User: Here is the target, the nickel-binding C-terminal domain protein of an archaeal NikR transcription factor: MAASITISYERDATKGQISEIQHSFGDIISTFLHAHVDEDYCLEVIVVKGEADTIRKLVDAFRTNEYISQIKVSILKTPKKPST

And here is the starting design, a 93-residue minibinder: SPEEEEIIEAELKILREDLKEFLERNKEKEGLSDEDIEEIMEEFELELPVIAEMGLNKLYEIVIKFGEGRRVIIDIRLGKDSVEMKMRFVKDQ

Predicted complex (target, then binder):
Amino acid sequence: MAASITISYERDATKGQISEIQHSFGDIISTFLHAHVDEDYCLEVIVVKGEADTIRKLVDAFRTNEYISQIKVSILKTPKKPST
Amino acid sequence: SPEEEEIIEAELKILREDLKEFLERNKEKEGLSDEDIEEIMEEFELELPVIAEMGLNKLYEIVIKFGEGRRVIIDIRLGKDSVEMKMRFVKDQ
């Protein structure tokens, strides 16, 4: 399974906690994009590939983090040869 | 806006070409296989829709893990009439 996880947070208040969550799930993270939305907010888009349960755990860790303002999860369908 | 979307799409094509040229130019120096380059290009594509959605005059930093856990960092800025990209490989840390 693959997914993209978009999170937003205030730049200086949450850096260590978000980095620790990402480190804990480093095995499923294939890319991440970091963007400064403005002086106060960062956006990160994290592309993950792995087991659905592990991806769900990462999403849950972000959802329960008090410093994350928004989270959006999009499931990515990886193209493969058709099963038929 | 439709006008900005057209500019961004053109600049994303430039980014793809520039990244490919950079990887090919540094292939021997950085010990990249053809598979490494293909993987980096494929992973880079996954983040481009975000850049297209967020638009111009922002700084983006993309970290791509490839091969046996190696990483390349790509810093990007898309302007109205310019594309800036800086790329570097991360040493094993």
């Amino acid at each position: 399974m693959a997914a993209s996880i978009t999170i937003s947070y205030e730049r200086d208040a949450t850096k260590g906690q978000i980095s620790e969550i990402q480190h804990s799930f480093g095995d499923i993270i294939s890319t991440f994009l970091h963007a400064h939305v403005d002086e106060d907010y960062c956006l990160e888009v994290i592309v993950v590939k792995g087991e659905a349960d592990t991806i769900r755990k990462l999403v849950d860790a972000f959802r329960t983090n008090e410093y994350i303002s928004q989270i959006k999860v999009s499931i990515l369908k990886t193209p493969k040869k058709p099963s038929t | 806006s439709p006008e900005e979307e057209e500019i961004i799409e053109a600049e994303l094509k430039i980014l793809r070409e520039d990244l490919k040229e950079f990887l090919e130019r540094n292939k021997e120096k950085e010990g990249l296989s053809d598979e490494d380059i293909e993987e980096i290009m494929e992973e880079f594509e996954l983040e481009l829709p975000v850049i297209a959605e967020m638009g111009l005059n922002k700084l983006y930093e993309i970290v791509i893990k490839f091969g046996e856990g190696r990483r390349v960092i790509i810093d990007i800025r898309l302007g109205k009439d310019s594309v800036e990209m800086k790329m570097r490989f991360v040493k094993d840390q």

Where do they meet?

Model: The binder's first strand pairs with the edge of a target sheet, making backbone hydrogen bonds to target Ser30, Phe32 and His34. Its second helix lies across a largely hydrophobic face formed by target Thr31, Leu33, Ala35, Leu43, Val45 and Val47. All structures and outcomes here are model predictions, not experimental findings.

User: What does the binder mutant p.Glu43Met/p.Met54Leu do?

Model: Predicted binding is stronger, so it becomes the parent sequence, the running best on which new swaps are made. In the second helix, Glu43 gives up a hydrogen bond to target Ser30 and a salt bridge to target Lys49, while Met43 rests against target Thr31 and Lys49. Met54 covers target Ala35 and Leu43, whereas Leu54 only grazes Ala35. Binder Leu59 also gains contact with target His36. The new packing may outweigh the lost polar bonds, but neither swap can be credited alone.

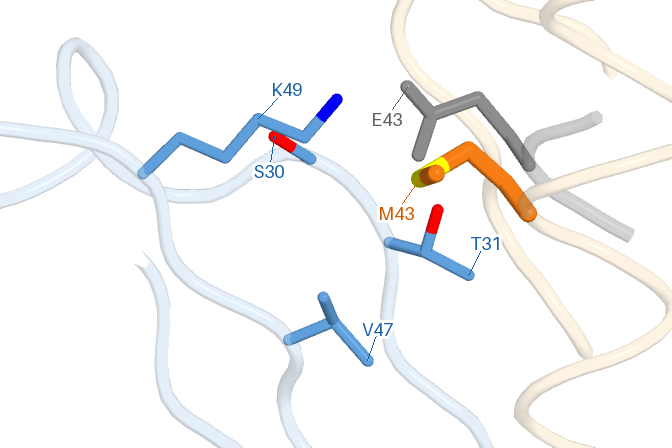
The p.Glu43Met swap, old side chain gray and new orange, with target Ser30, Thr31, Val47 and Lys49 in blue. Only one of the repeated predictions is pictured each time, with dashes for its possible hydrogen bonds; some don't hold up in repeat predictions, and the text doesn't count them.

User: What about p.Glu47Asp/p.Lys58Arg?

Model: This mutant is less likely to bind, by the model. Glu47, in the second helix, lies against target Thr31, Leu33 and Val45; the shorter aspartate hydrogen-bonds to Thr31 and keeps Leu33 but misses Val45. At loop position 58, packing against target Val37 gives way to hydrogen bonds with the backbone of target His36 and Val37. Binder Met43 loses target Lys49, and binder Leu59 loses its backbone bond and packing with target His36, so disturbed strand pairing may contribute.

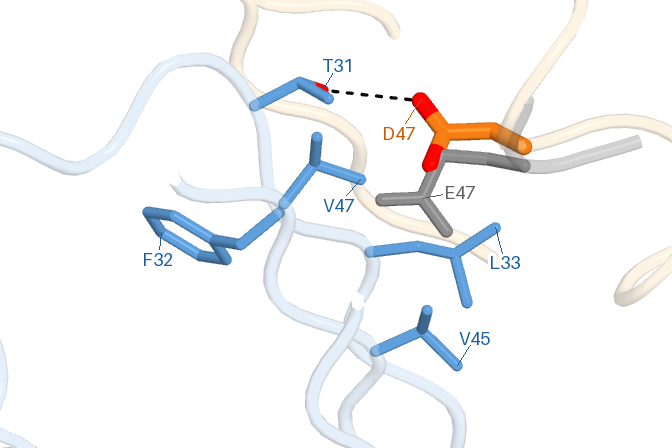
The p.Glu47Asp swap near target Thr31, Leu33 and Val45.

User: And p.Leu46Trp/p.Lys58Ile?

Model: The pair is predicted to be neutral. Helix residue Leu46 touches target Val47, while the bulkier tryptophan reaches target Leu76 and Pro79 instead. Ile58 only skims target Ala35 to Val37, where lysine rests on Val37. Gains and losses may cancel, and the parent sequence stays.

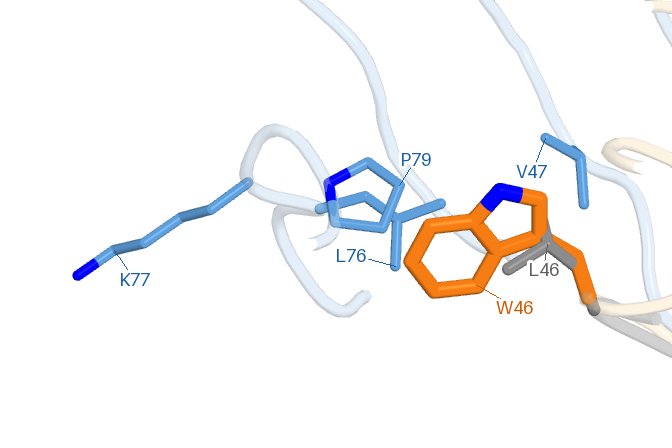
The p.Leu46Trp swap with target Val47, Leu76 and Pro79.

User: How does p.Glu61Gln fare?

Model: Predicted binding is about the same. This first-strand position bonds to target His34 through its backbone, which glutamine supplies just as glutamate does.

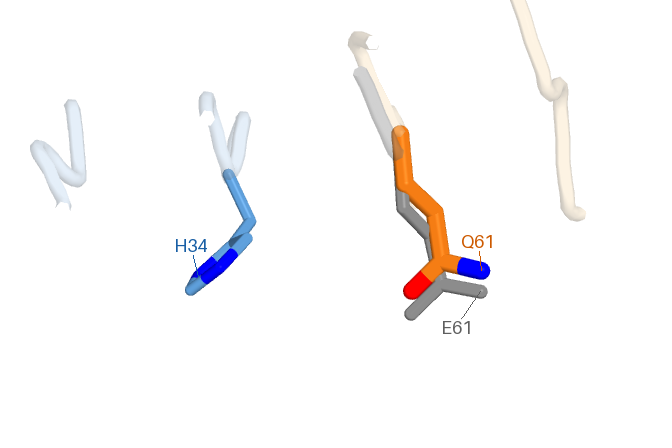
The p.Glu61Gln swap beside target His34.

User: And reversing the charge, with p.Glu61Arg?

Model: That is also predicted to be neutral. The backbone bond to target His34 persists, suggesting that charge matters little here. Glu61 stays in the parent sequence.

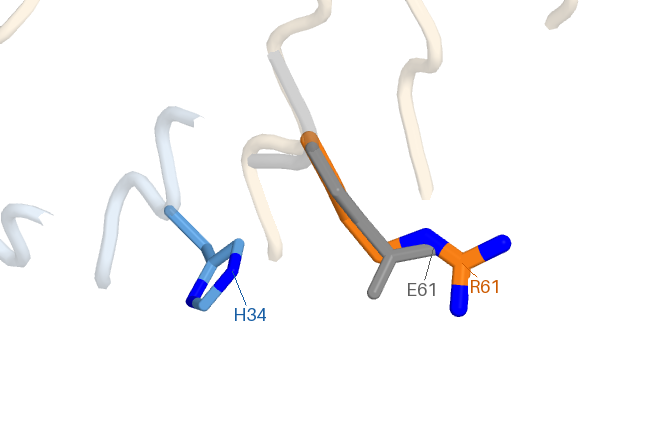
The p.Glu61Arg swap beside target His34.

User: What happens with p.Glu47Lys/p.Lys65Pro?

Model: Predicted binding is far weaker, and the binder cannot be placed reliably. In the parent sequence, Glu47 contacts target Thr31, Leu33 and Val45, while strand residue Lys65 bonds to the backbone of target Gly26 and Ser30. Proline lacks the amide hydrogen used in strand pairing, and lysine may suit the hydrophobic face poorly. Either could be responsible.

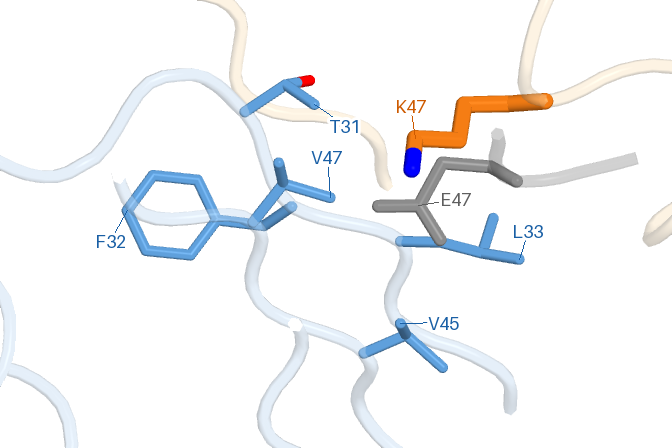
The p.Glu47Lys swap with target Thr31, Leu33 and Val45.

User: What about p.Met43Pro/p.Ile64Ala?

Model: It is far less likely to bind, by the model, again with no dependable bound arrangement. Binder Met43 and strand residue Ile64 both lean on target Thr31 in the parent sequence. Proline may distort the helix and alanine may leave a gap, but their effects cannot be separated.

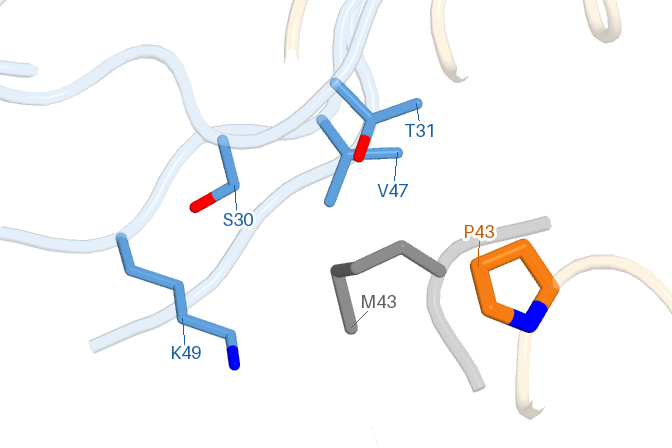
The p.Met43Pro swap, overlaid on the parent's pose, with target Ser30, Thr31 and Lys49.

User: And p.Glu47His?

Model: Predicted binding is far stronger, and this becomes the parent sequence. Histidine keeps glutamate's contacts with target Thr31 and Leu33, exchanges target Val45 for Phe32, and hydrogen-bonds to Thr31. Binder Val63 gains a backbone hydrogen bond to that threonine too. Meanwhile, binder Met43 shifts from target Lys49 to Ser30, and binder Val50 and Lys65 lose packing against target Leu33 and Ser30, respectively. A largely uncharged ring that both packs and hydrogen-bonds plausibly suits a threonine among hydrophobic neighbours better than a carboxylate does.

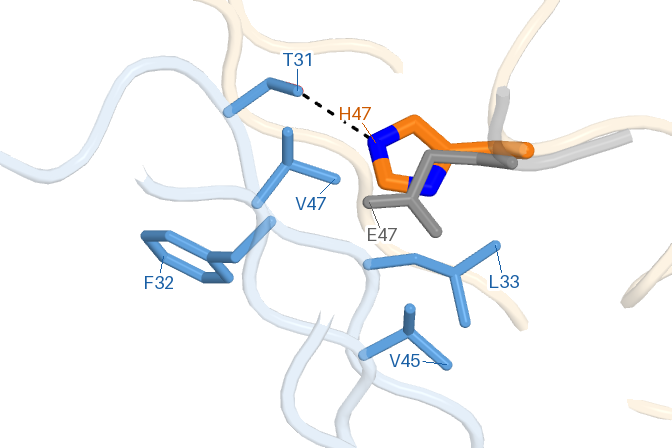
The p.Glu47His swap with target Thr31, Phe32 and Leu33.

User: What does p.Lys13Asn/p.Glu61Arg do?

Model: It leaves predicted binding essentially unchanged and is not kept. Position 13, in the first helix, has no lasting target contact with either residue. Arg61 retains the backbone bond to target His34, and binder Lys65 regains packing against target Ser30.

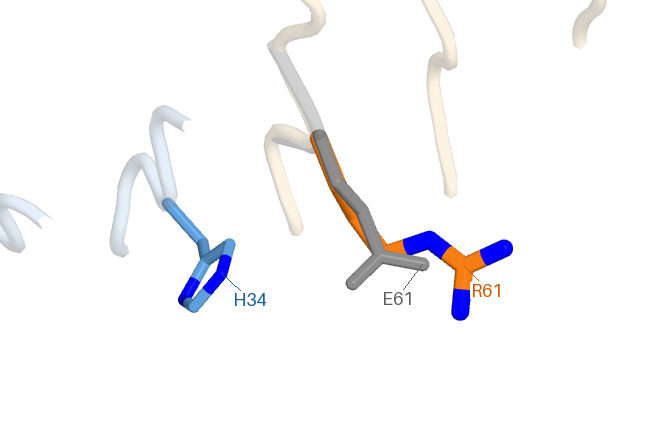
The p.Glu61Arg swap next to target His34.

User: And p.Leu32Ile/p.Glu61Arg?

Model: This mutant is about as likely to bind, by the model, so the parent sequence stands. Neither leucine nor isoleucine at binder loop position 32 engages the target consistently, and pairing with target His34 is unaltered.

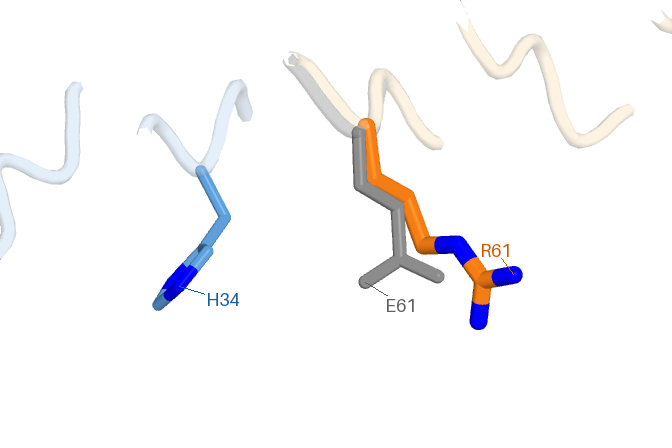
Target His34 and the binder's p.Glu61Arg swap.

User: How about p.Leu59His/p.Tyr60Lys?

Model: These first-strand swaps are predicted to be neutral and are not carried forward. Leu59 pairs with and packs against target His36, and Tyr60 covers target Leu33 and Ala35; their replacements merely brush that stretch. Binder Val50 and Leu54 pick up target Leu33 and Leu43, respectively, which may compensate.

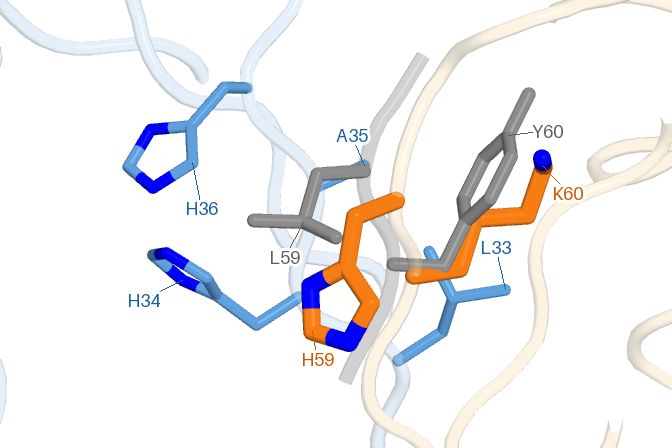
The p.Leu59His/p.Tyr60Lys swaps along target Leu33 to His36.

User: What about p.Asp18Arg/p.Glu61Arg?

Model: The combination is predicted to be beneficial, and both swaps enter the parent sequence. Position 18, in the first helix, makes no sustained target contact before or after, and position 61 keeps its backbone bond to target His34. The contacts do not explain the gain. Arg61's earlier neutrality points toward Arg18, but that swap is not tested alone.

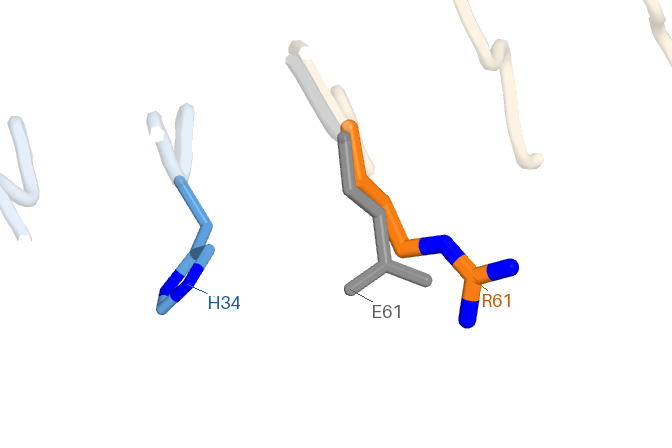
The p.Glu61Arg swap alongside target His34.

User: And p.Tyr60Leu?

Model: Predicted binding holds level, and tyrosine stays. Leucine keeps the contact with target Ala35 but loses target Leu33, suggesting that the aromatic ring is dispensable.

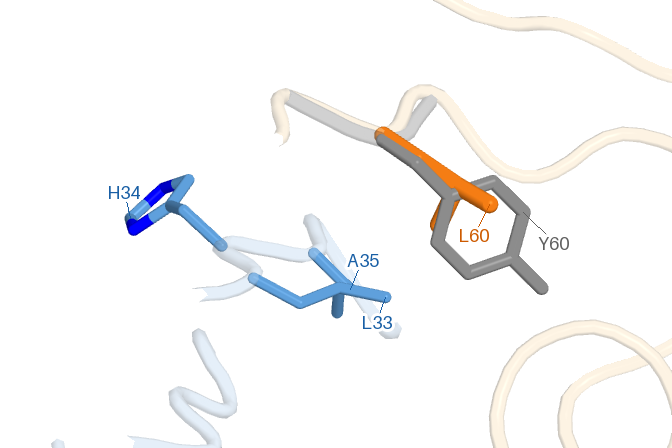
The p.Tyr60Leu swap with target Leu33, His34 and Ala35.

User: What comes of p.Ala10Glu/p.Glu42Arg?

Model: The effect is predicted to be neutral, and neither is kept. These positions, in the first and second helices, form no persistent contact with the target in either version, which may be why their charges make little difference.

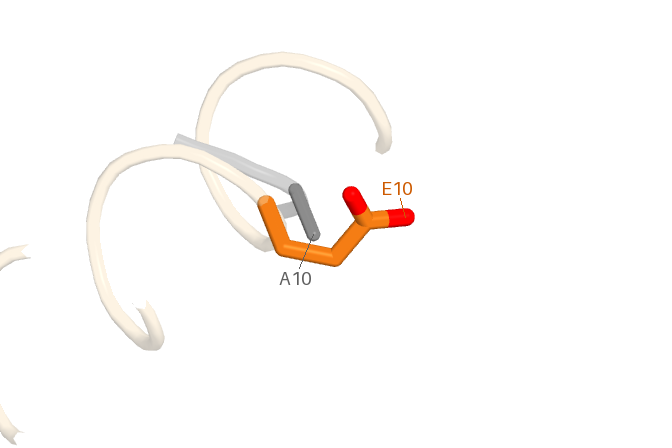
The p.Ala10Glu swap, with no target residue near enough to draw.

User: How does p.Leu54Met/p.Tyr60Pro fare?

Model: It is predicted to be deleterious. Met54 reaches target Leu33 and Ala35, more than leucine does, but Pro60 keeps only Leu33 of tyrosine's partners. The backbone bond with target His36 moves from binder Leu59 to Lys58. Since position 60 tolerates other replacements, proline may be distorting the strand, though methionine's part is unresolved.

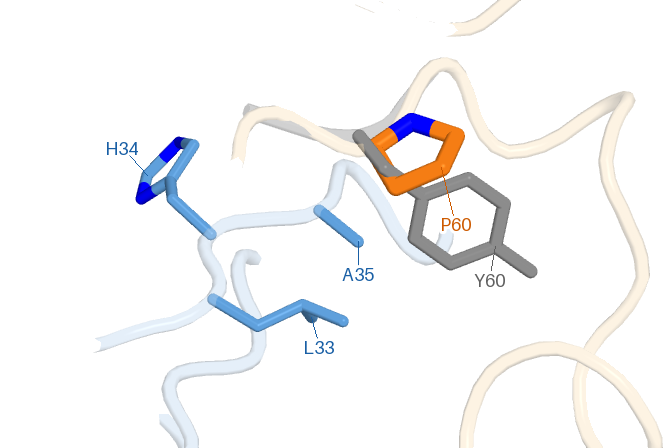
The p.Tyr60Pro swap with target Leu33, His34 and Ala35.

User: And p.His47Glu?

Model: Predicted binding is far weaker. Glutamate touches target Thr31, Leu33 and Val45 and bonds to the Leu33 backbone, but loses histidine's hydrogen bond to Thr31 and its contact with target Phe32. Binder Val63 also loses its bond to Thr31, and binder Met43 leaves target Ser30, although binder Ile64 gains contact with Thr31. This reversal supports the inference that hydrogen bonding around that threonine, together with ring packing, matters.

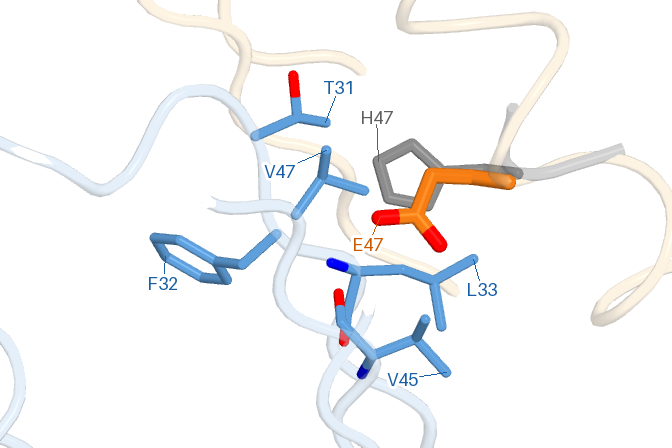
The p.His47Glu swap with target Thr31, Phe32, Leu33 and Val45.

User: What about p.Val50Phe?

Model: The mutant is less likely to bind, by the model. From the second helix, valine sits against target Leu33 and Val45. Phenylalanine keeps both and adds target Leu43, which binder Leu54 now touches too. More contact need not mean a better fit: the ring may crowd the space between helix and sheet.

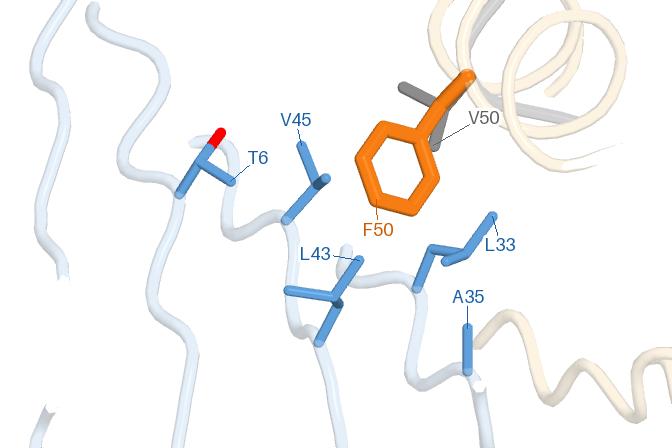
The p.Val50Phe swap with target Leu33, Leu43 and Val45.

User: And p.Leu59Lys?

Model: It is predicted to be neutral, so leucine remains. Lysine preserves both the backbone bond and the packing with target His36, its long hydrocarbon stem perhaps standing in for leucine.

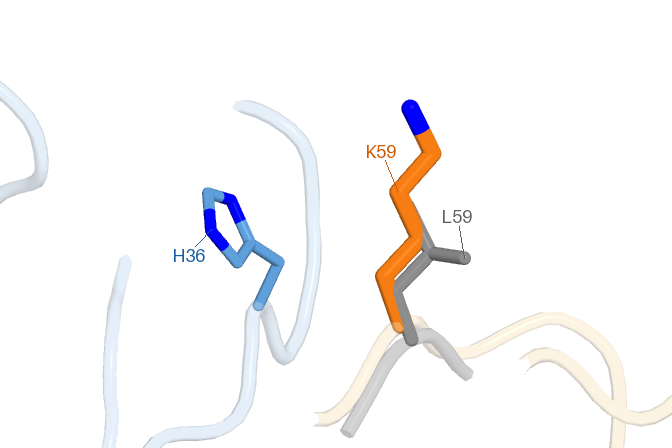
The p.Leu59Lys swap beside target His36.

User: What does p.Tyr60Ala do?

Model: Predicted binding is much the same, and the parent sequence is retained. Tyrosine's packing against target Leu33 and Ala35 shrinks to glancing contact with target His34 and Ala35. Binder Leu54 settles onto Ala35, possibly making up the difference.

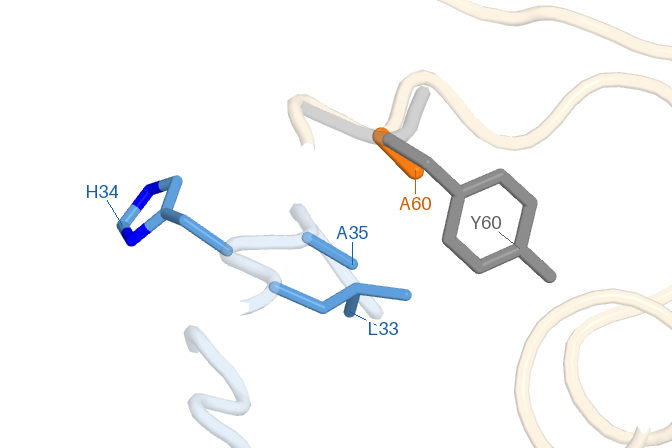
The p.Tyr60Ala swap with target Leu33, His34 and Ala35.

User: Which design comes out best?

Model: The one carrying p.Asp18Arg/p.Glu43Met/p.Glu47His/p.Met54Leu/p.Glu61Arg. Its predicted binding is far stronger than the starting design's, and its interface is modelled with confidence. Its sequence is: SPEEEEIIEAELKILRERLKEFLERNKEKEGLSDEDIEEIMEMFELHLPVIAELGLNKLYRIVIKFGEGRRVIIDIRLGKDSVEMKMRFVKDQ

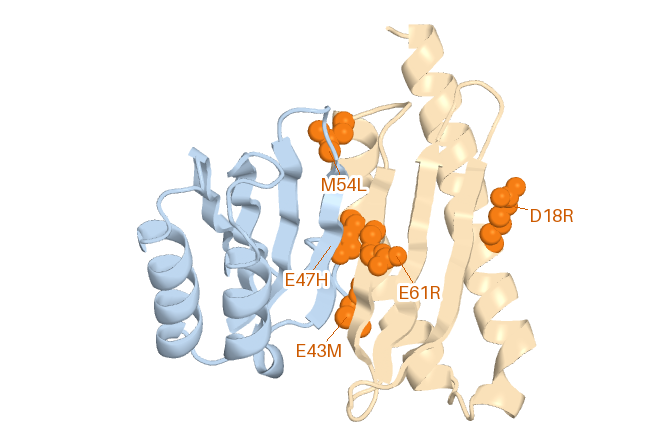
The whole final complex, target pale blue and binder pale orange, with side chains that differ from the start as orange spheres.

User: So what does this target want from a binder?

Model: The predictions favor a strand paired along target Ser30 to His36, with a helix covering the adjoining hydrophobic face. The clearest preference is histidine at binder position 47, hydrogen-bonding to target Thr31 and packing against target Phe32 and Leu33. Around it, binder Met43, Leu46, Val50, Ile51 and Ile62 supply nonpolar packing, though Met43 is supported only together with Leu54, and the isoleucines are untested.

Binder positions 59, 61, 63 and 65 carry the backbone pairing. Side chains at 59 to 61 can vary considerably, apparently provided the strand keeps its shape. Arg18 with Arg61 is favored for reasons the contacts leave open. The predictions argue against glutamate at 47 and a bulky ring at 50. They also suggest avoiding aspartate or lysine at 47 and proline in the contacting helix or strand, although that evidence comes only from double swaps.